Student: The target is the exodeoxyribonuclease 7 small subunit from a Vulcanimicrobiota bacterium.

Target sequence: MTTRLPQTFEEKLARIDAIVKELEGGTVELQRATELFKEGKVLARQCEALLRTAQEHIDEAAAEPKAGAAAAADSELRDELPF

Starting minibinder: SSKLRELLREAKELLEEFEKAPTPKEKDKVIKKIFKVMEEMVEEMEKEGITSKSDIEFLRSLIELAKELRAKKDFSTVQKVIKFFYLYFLLLLQ

Structure prediction before any mutation:
Amino acid sequence: MTTRLPQTFEEKLARIDAIVKELEGGTVELQRATELFKEGKVLARQCEALLRTAQEHIDEAAAEPKAGAAAAADSELRDELPF
Amino acid sequence: SSKLRELLREAKELLEEFEKAPTPKEKDKVIKKIFKVMEEMVEEMEKEGITSKSDIEFLRSLIELAKELRAKKDFSTVQKVIKFFYLYFLLLLQ
């Protein structure tokens, strides 16, 4: 029950990377692949929204204040990007 | 169509070229080429009527997300989005 949903921008991108790796692995059943693509689509839209919100925040004011590894593995930094 | 297959092959080769590029400058050069190919892929898919307008709009939004991430110089993240685009595009051709 308690698998934590990706909350931060960085976690969402890490999940997209994991989805890509599973799909690239090759033998994913069609139903599973469909569900992975739906999840990835939601995550990508959320990432775009987070970038857009962060840009609006910067523009408005100073106020304020979330694997492809088949490709070369990019070390996951714990930095929160972008803002 | 043979045009779409050619574009898919080109995108895959450019993704491999991106991984091999030794410097951020060379990686950025490859990303610009990938964006052009991605735009051509979406245009051709739309022209051929293979998928829904909603899917075309989503594919275009992925290109825009990747471009915004590139502007922030987050190349590893750009690569992840481009790979997702490529795989989703393959799904739609099935």

Tutor: Every structure and every effect on binding here is a computed prediction, not a measurement.

Student: In K80L/L87F, binder Lys80 starts against target Asp17, and binder Leu87 against target Val20, Leu23 and Phe37. Is the variant a better binder, worse, or equivalent?

Tutor: Worse, by prediction. No reliable binding arrangement emerges. Phenylalanine may crowd the space leucine fits, but either change could be responsible.

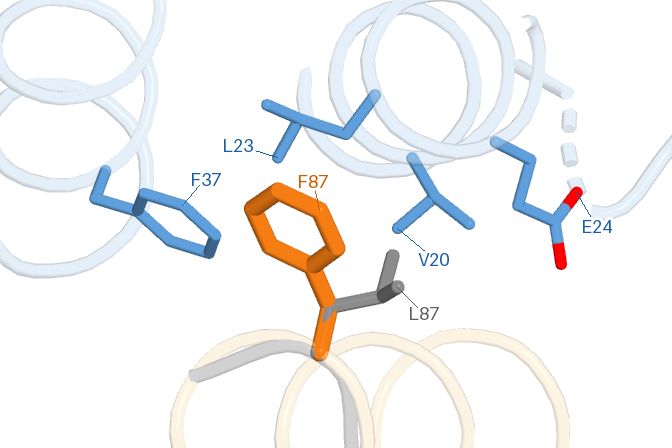
L87F laid onto the earlier pose near target Val20, Leu23, Glu24 and Phe37, with the old side chain gray, the new one orange and target residues blue. Only one of the repeated predictions is pictured each time, with dashes for its possible hydrogen bonds; the discussion ignores those that don't recur across predictions.

Student: Binder Asp55 forms a salt bridge with target Lys41. What does D55N do to affinity?

Tutor: It is predicted to reduce it, and the binder's placement becomes uncertain. Asparagine keeps the size but loses the charge, which this design probably needs opposite Lys41.

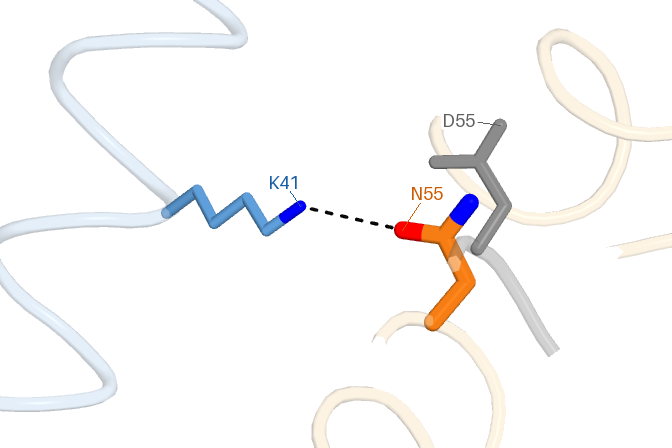
D55N beside target Lys41.

Student: Binder Lys25, on helix 2, has no consistent target contact, and Ser54, on helix 3, grazes target Lys41. Which direction does binding move with K25E/S54D?

Tutor: Upward, in the prediction, making this the best design so far. Asp54 forms salt bridges with target Lys41 and Arg45, and binder Lys72 picks up target Phe83. Glu25 makes no lasting contact, so matching that positive patch is the likelier cause, though the changes are not separated.

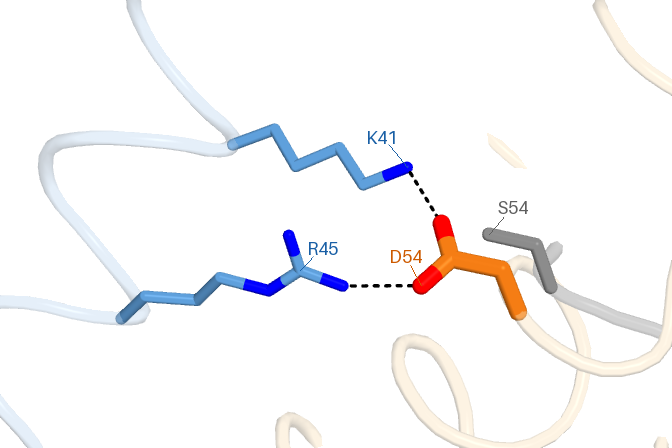
S54D beside target Lys41 and Arg45.

Student: On helix 3, binder Phe58 lies against target Lys41, Ala44 and Arg45, and binder Glu68 against target Leu51. Would F58W/E68F bind more weakly than the best design so far, or more strongly?

Tutor: More weakly, the prediction says. Trp58 hydrogen-bonds to the Lys41 backbone but loses Ala44, and binder Phe84 loses Lys41. Phe68 adds target Phe9, Leu81 and Phe83. The extra bulk may disturb the central fit more than the new contacts repay.

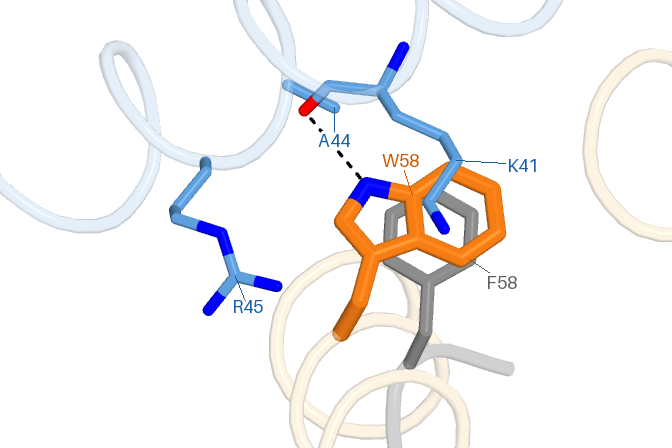
F58W with target Lys41, Ala44 and Arg45.

Student: Binder Ser61 brushes target Glu48, while binder Lys83 touches target Val20 and pairs with Glu24. Might S61H/K83I be expected to bind more poorly?

Tutor: Yes, poorer binding is expected. The binder docks differently, with His61 against Glu48 and Ile83 against target Phe83. Losing the Glu24 salt bridge may help unseat it.

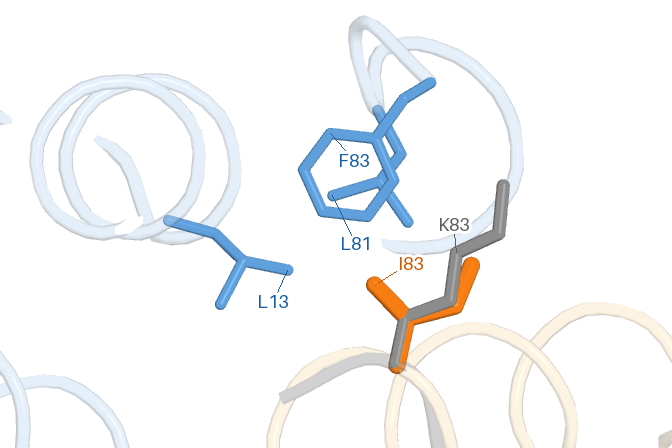
K83I, with the old binder laid onto the new pose, near target Leu13, Leu81 and Phe83.

Student: Binder Phe84, on helix 4, sits among target Val20, Phe37, Gly40 and Lys41. Evaluate F84Y: better, worse, or equivalent?

Tutor: A worse binder, as modelled. Tyr84 reaches target Ile16 and hydrogen-bonds to the backbone of Phe37 and Lys41, but binder Leu65 loses target Ala44. This largely nonpolar pocket probably accommodates the added hydroxyl poorly.

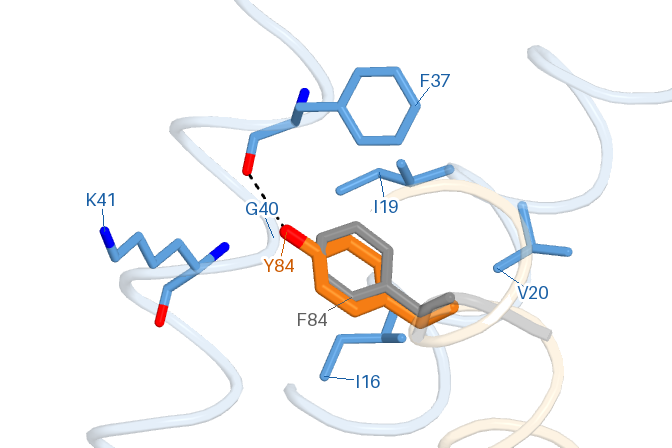
F84Y among target Ile16, Ile19, Val20, Phe37, Gly40 and Lys41.

Student: Binder Ser61 skims target Glu48, and binder Tyr88 rests on target Phe37 and hydrogen-bonds to Lys41. What does S61Y/Y88F do to affinity?

Tutor: It leaves predicted affinity about where it is, so neither change is kept. The binder sits differently, with Tyr61 on target Arg52 and Phe88 on Ala44. That makes it weak evidence about whether the original arrangement needs Tyr88's hydroxyl.

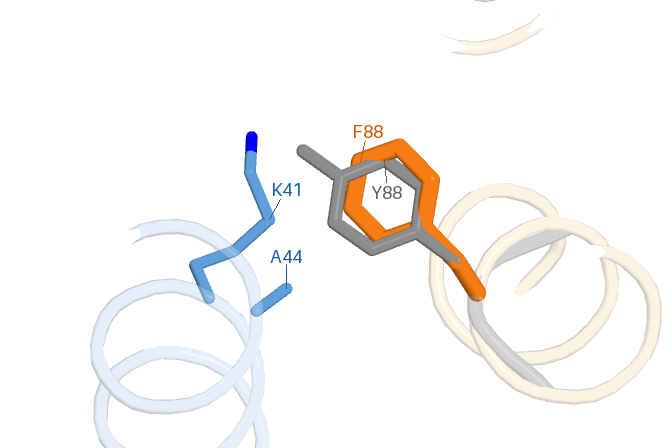
Y88F, with the old binder laid onto the new pose, near target Lys41 and Ala44.

Student: Binder Lys80, on helix 4, has a salt bridge to target Asp17. Which way does binding move with K80S?

Tutor: Sharply upward, by prediction, and this becomes the best design so far. Ser80 hydrogen-bonds to Asp17, and binder Tyr88 settles against target Lys41. A short polar side chain may let the helix seat better while still satisfying Asp17. Exposed salt bridges often contribute little, because water competes for both charges.

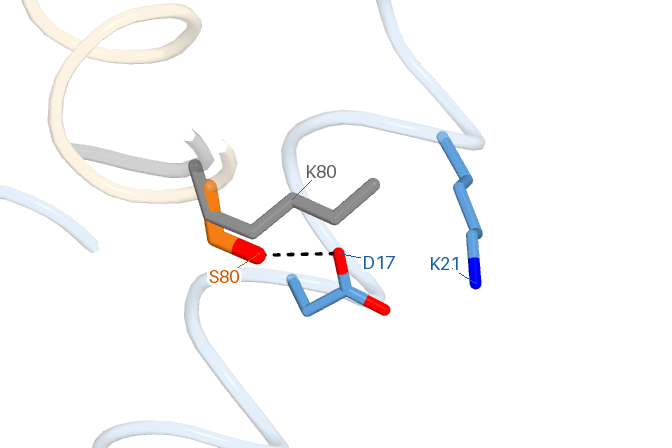
K80S near target Asp17 and Lys21.

Student: Binder Leu15, on helix 1, has no regular contact with the target. Would L15Q bind more weakly or more strongly?

Tutor: Probably neither; the predictions are roughly equal, and the change is dropped. Gln15 also stays clear of the target. Binder Lys83 loses its salt bridge to target Glu24, suggesting that pairing is not essential here.

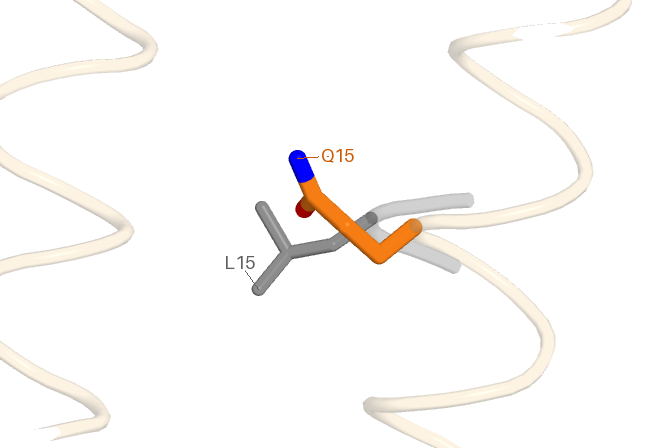
L15Q, with no target residue close enough to draw.

Student: On helix 3, binder Leu65 nestles against target Ala44 and Cys47, while binder Arg70 has no steady partner on the target. Might L65M/R70Y bind more poorly?

Tutor: Yes, far poorer binding is expected. The binder shifts, Met65 moves to target Leu51, and Tyr70 finds no partner. Binder Glu68 loses Leu51, and binder Phe84 loses target Ile19. Branched leucine may fit those small residues better than long, flexible methionine, though R70Y could contribute.

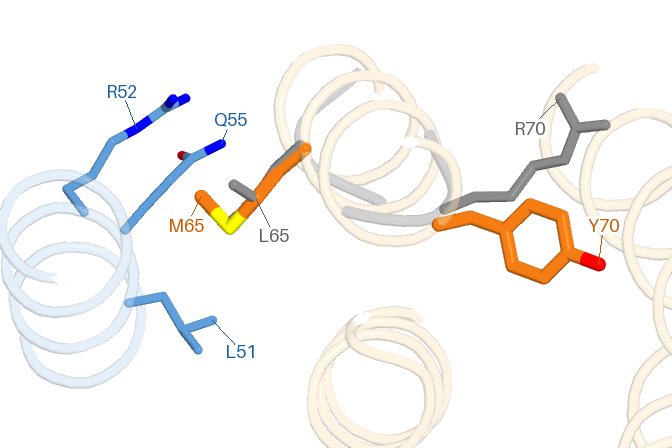
L65M/R70Y, with the old binder laid onto the new pose, near target Leu51, Arg52 and Gln55.

Student: Binder Asp55 still pairs with target Lys41. Evaluate D55N on the present design: better, worse, or equivalent?

Tutor: Equivalent, in the prediction, and it is not carried forward. Asn55 only grazes Lys41. The same change hurts the starting design, but binder Asp54 now also pairs with Lys41 and probably covers the loss. Ser80 may add stability too.

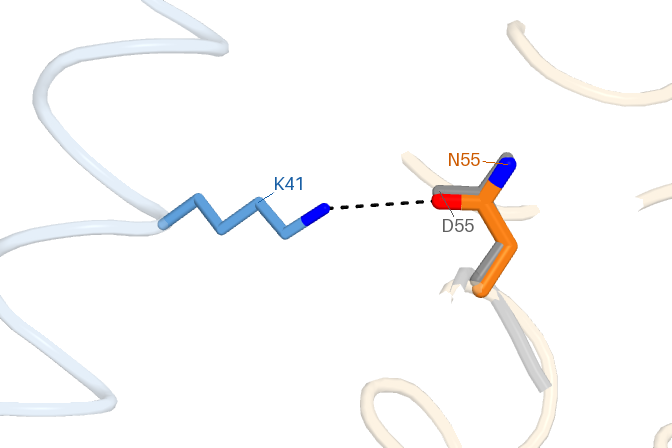
D55N next to target Lys41.

Student: Binder Asp54 bridges to target Lys41 and Arg45, and binder Leu62 lightly touches target Ala44. What does D54N/L62F do to affinity?

Tutor: It greatly reduces predicted affinity. The binder shifts, Asn54 loses its hold, Phe62 meets target Glu48, and binder Glu68 leaves target Leu51. Both the missing charge and the larger ring are plausible causes.

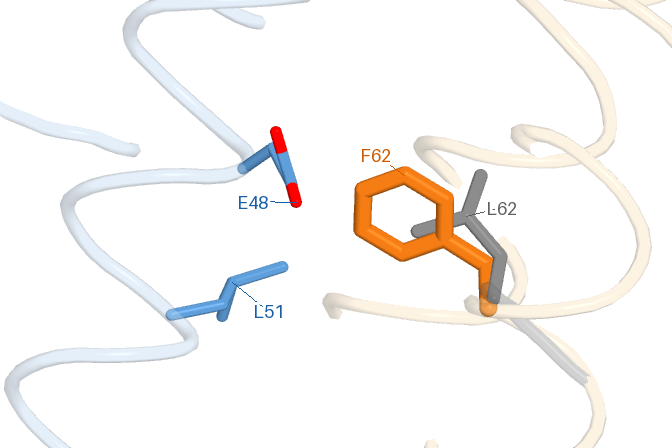
L62F, with the old binder laid onto the new pose, near target Glu48 and Leu51.

Student: Binder Tyr88 lies against target Phe37 and Lys41, hydrogen-bonding to the latter. Which direction does binding move with Y88S?

Tutor: Steeply downward, as computed. Ser88 keeps Phe37 but loses Lys41. Binder Phe58 also loses target Ala44 and Arg45, and binder Phe84 loses target Ile19. The ring seems to brace the surrounding interface, which a hydroxyl on a short side chain cannot do.

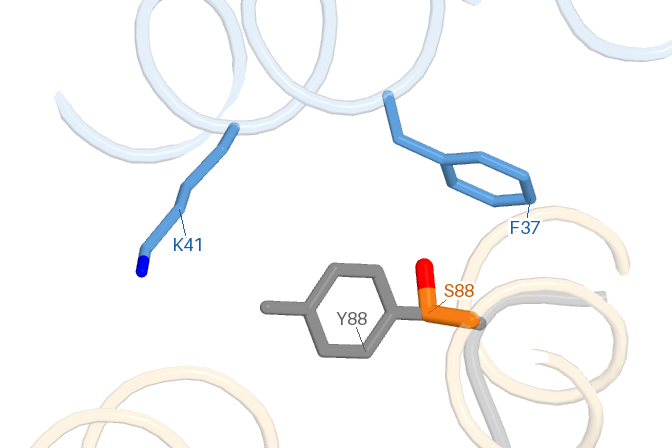
Y88S with target Phe37 and Lys41.

Student: Binder Ser61 now hydrogen-bonds to target Glu48, and binder Phe84 contacts target Ile16, Ile19, Val20, Phe37, Gly40 and Lys41. Would S61D/F84D bind more weakly or more strongly?

Tutor: Much more weakly, by prediction, with no dependable docking. Asp84 would bury a charge in a greasy pocket, and Asp61 would face the like charge of Glu48. Either could be costly.

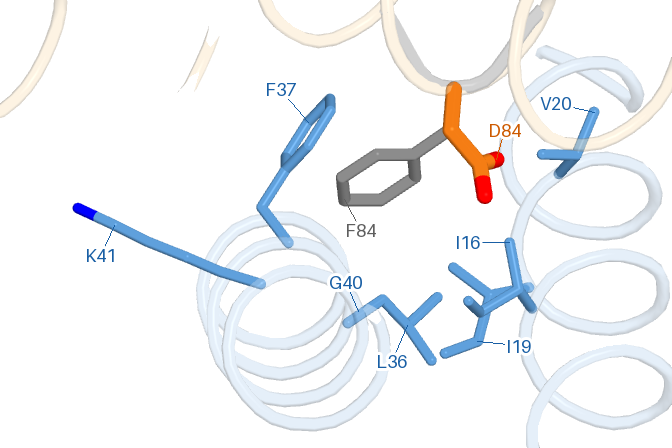
F84D laid onto the earlier pose among target Ile16, Ile19, Val20, Leu36, Phe37, Gly40 and Lys41.

Student: Neither binder Glu16, on helix 1, nor binder Phe75, on helix 4, keeps contact with the target. Might E16K/F75L bind more poorly?

Tutor: No; predicted binding is similar, and the pair is not kept. Both new residues also stay off the target, which probably explains why even a charge reversal matters little.

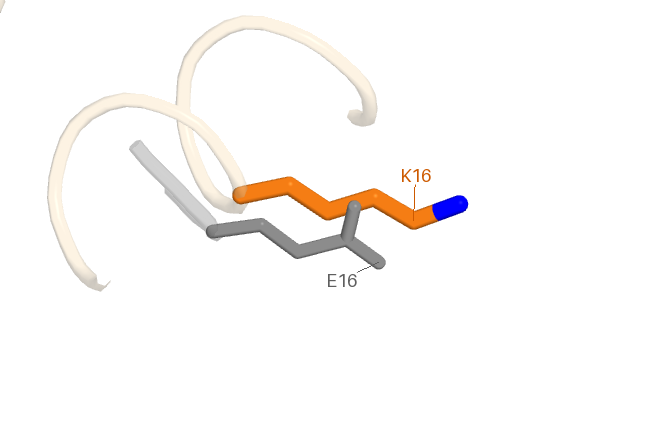
E16K, with no target residue near enough to show.

Student: Binder Leu65 covers target Ala44 and Cys47, and binder Glu68 leans on target Leu51. Evaluate L65G/E68Q: better, worse, or equivalent?

Tutor: A far worse binder, as predicted. The binder slides, and neither new residue holds the target. Glycine removes the nonpolar side chain and tends to destabilize helices, so it is the likelier culprit, although it is not tested alone.

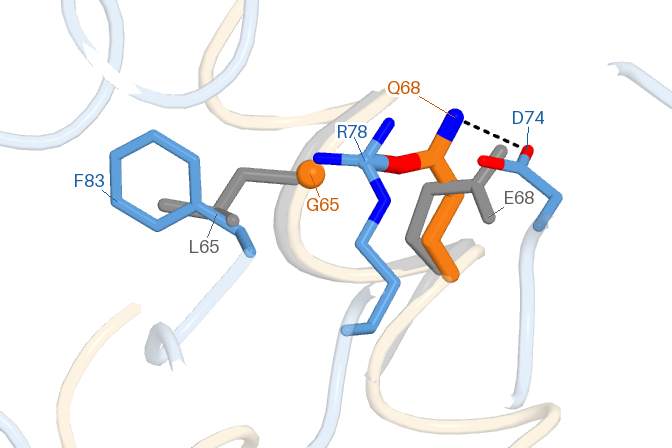
L65G/E68Q, with the old binder laid onto the new pose, near target Asp74, Arg78 and Phe83.

Student: Binder Thr77, on helix 4, touches target Leu13, and binder Phe84 fills the pocket between target Val20 and Phe37. What does T77H/F84A do to affinity?

Tutor: It lowers predicted affinity greatly. The binder adopts another orientation, where His77 just reaches target Leu51 and Ala84 just reaches Leu13. Alanine is probably too small to anchor the pocket, and histidine may add crowding.

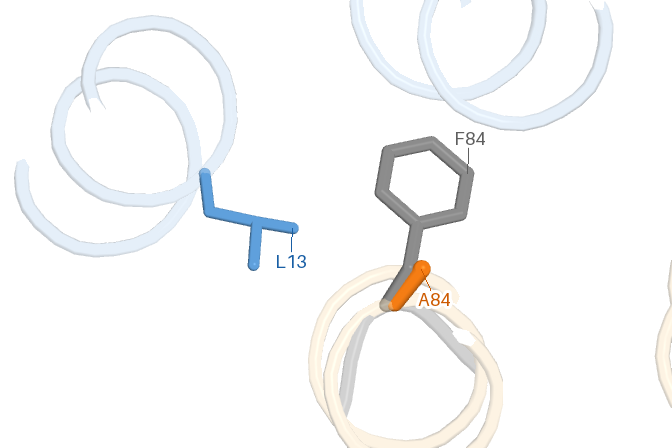
F84A, with the old binder laid onto the new pose, near target Leu13.

Student: Binder Phe84 occupies that same pocket, beside binder Leu87 on target Val20, Leu23 and Phe37. Which way does binding move with F84Q/L87V?

Tutor: Far downward, in the prediction, and no credible complex forms. Glutamine is polar and valine is shorter than leucine, so together they probably weaken the hydrophobic center of the interface.

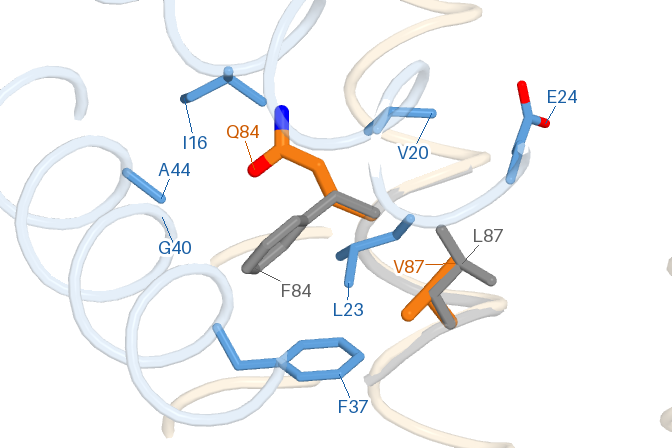
F84Q/L87V laid onto the earlier pose near target Ile16, Val20, Leu23, Glu24, Phe37, Gly40 and Ala44.

Student: Which design comes out best overall?

Tutor: The one carrying K25E/S54D/K80S. It has a confidently modelled interface and is predicted to bind far better than the starting design.

Final sequence: SSKLRELLREAKELLEEFEKAPTPEEKDKVIKKIFKVMEEMVEEMEKEGITSKDDIEFLRSLIELAKELRAKKDFSTVQSVIKFFYLYFLLLLQ

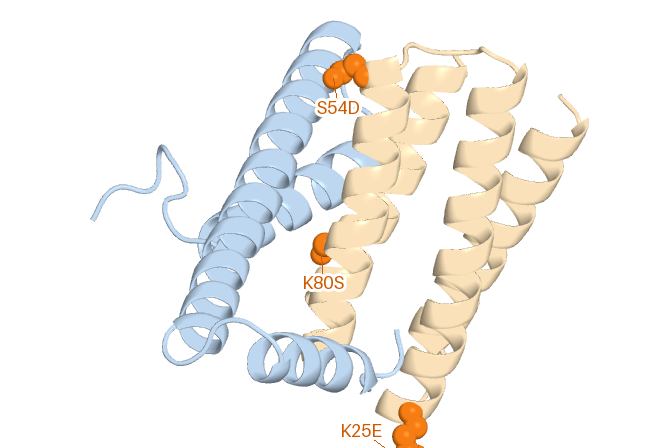
The whole final complex, with the target pale blue, the binder pale orange and side chains that differ from the start as orange spheres.

Student: What does this target want from a binder?

Tutor: The predictions favor a nonpolar center on binder helices 3 and 4. Phe84 fills the pocket lined by target Ile16, Ile19, Val20, Phe37 and Gly40, and even tyrosine does worse there. Binder Leu87 and Leu91 cover more of target Phe37, while Tyr88 supplies a large ring against Phe37 and Lys41. Binder Phe58 and Leu65 cover the stretch around target Ala44, and binder Leu69 and Thr77 meet target Leu13.

Around that center, they favor negative charge at binder positions 54 and 55, facing target Lys41 and Arg45, with Asp55 dispensable in the improved design. Opposite target Asp17, they favor a small hydrogen-bonding serine at binder position 80, the clearest gain from a single change. Binder Ser61 and Lys83 offer polar partners to target Glu48 and Glu24.

They argue against polar or tiny residues at binder position 84 and against serine at 88. Replacing Leu65 or Leu87, or enlarging Phe58 or Leu62, also looks unfavorable, though that evidence comes only from paired changes. Extra contacts do not guarantee better predicted binding, especially when they come at the expense of the central fit.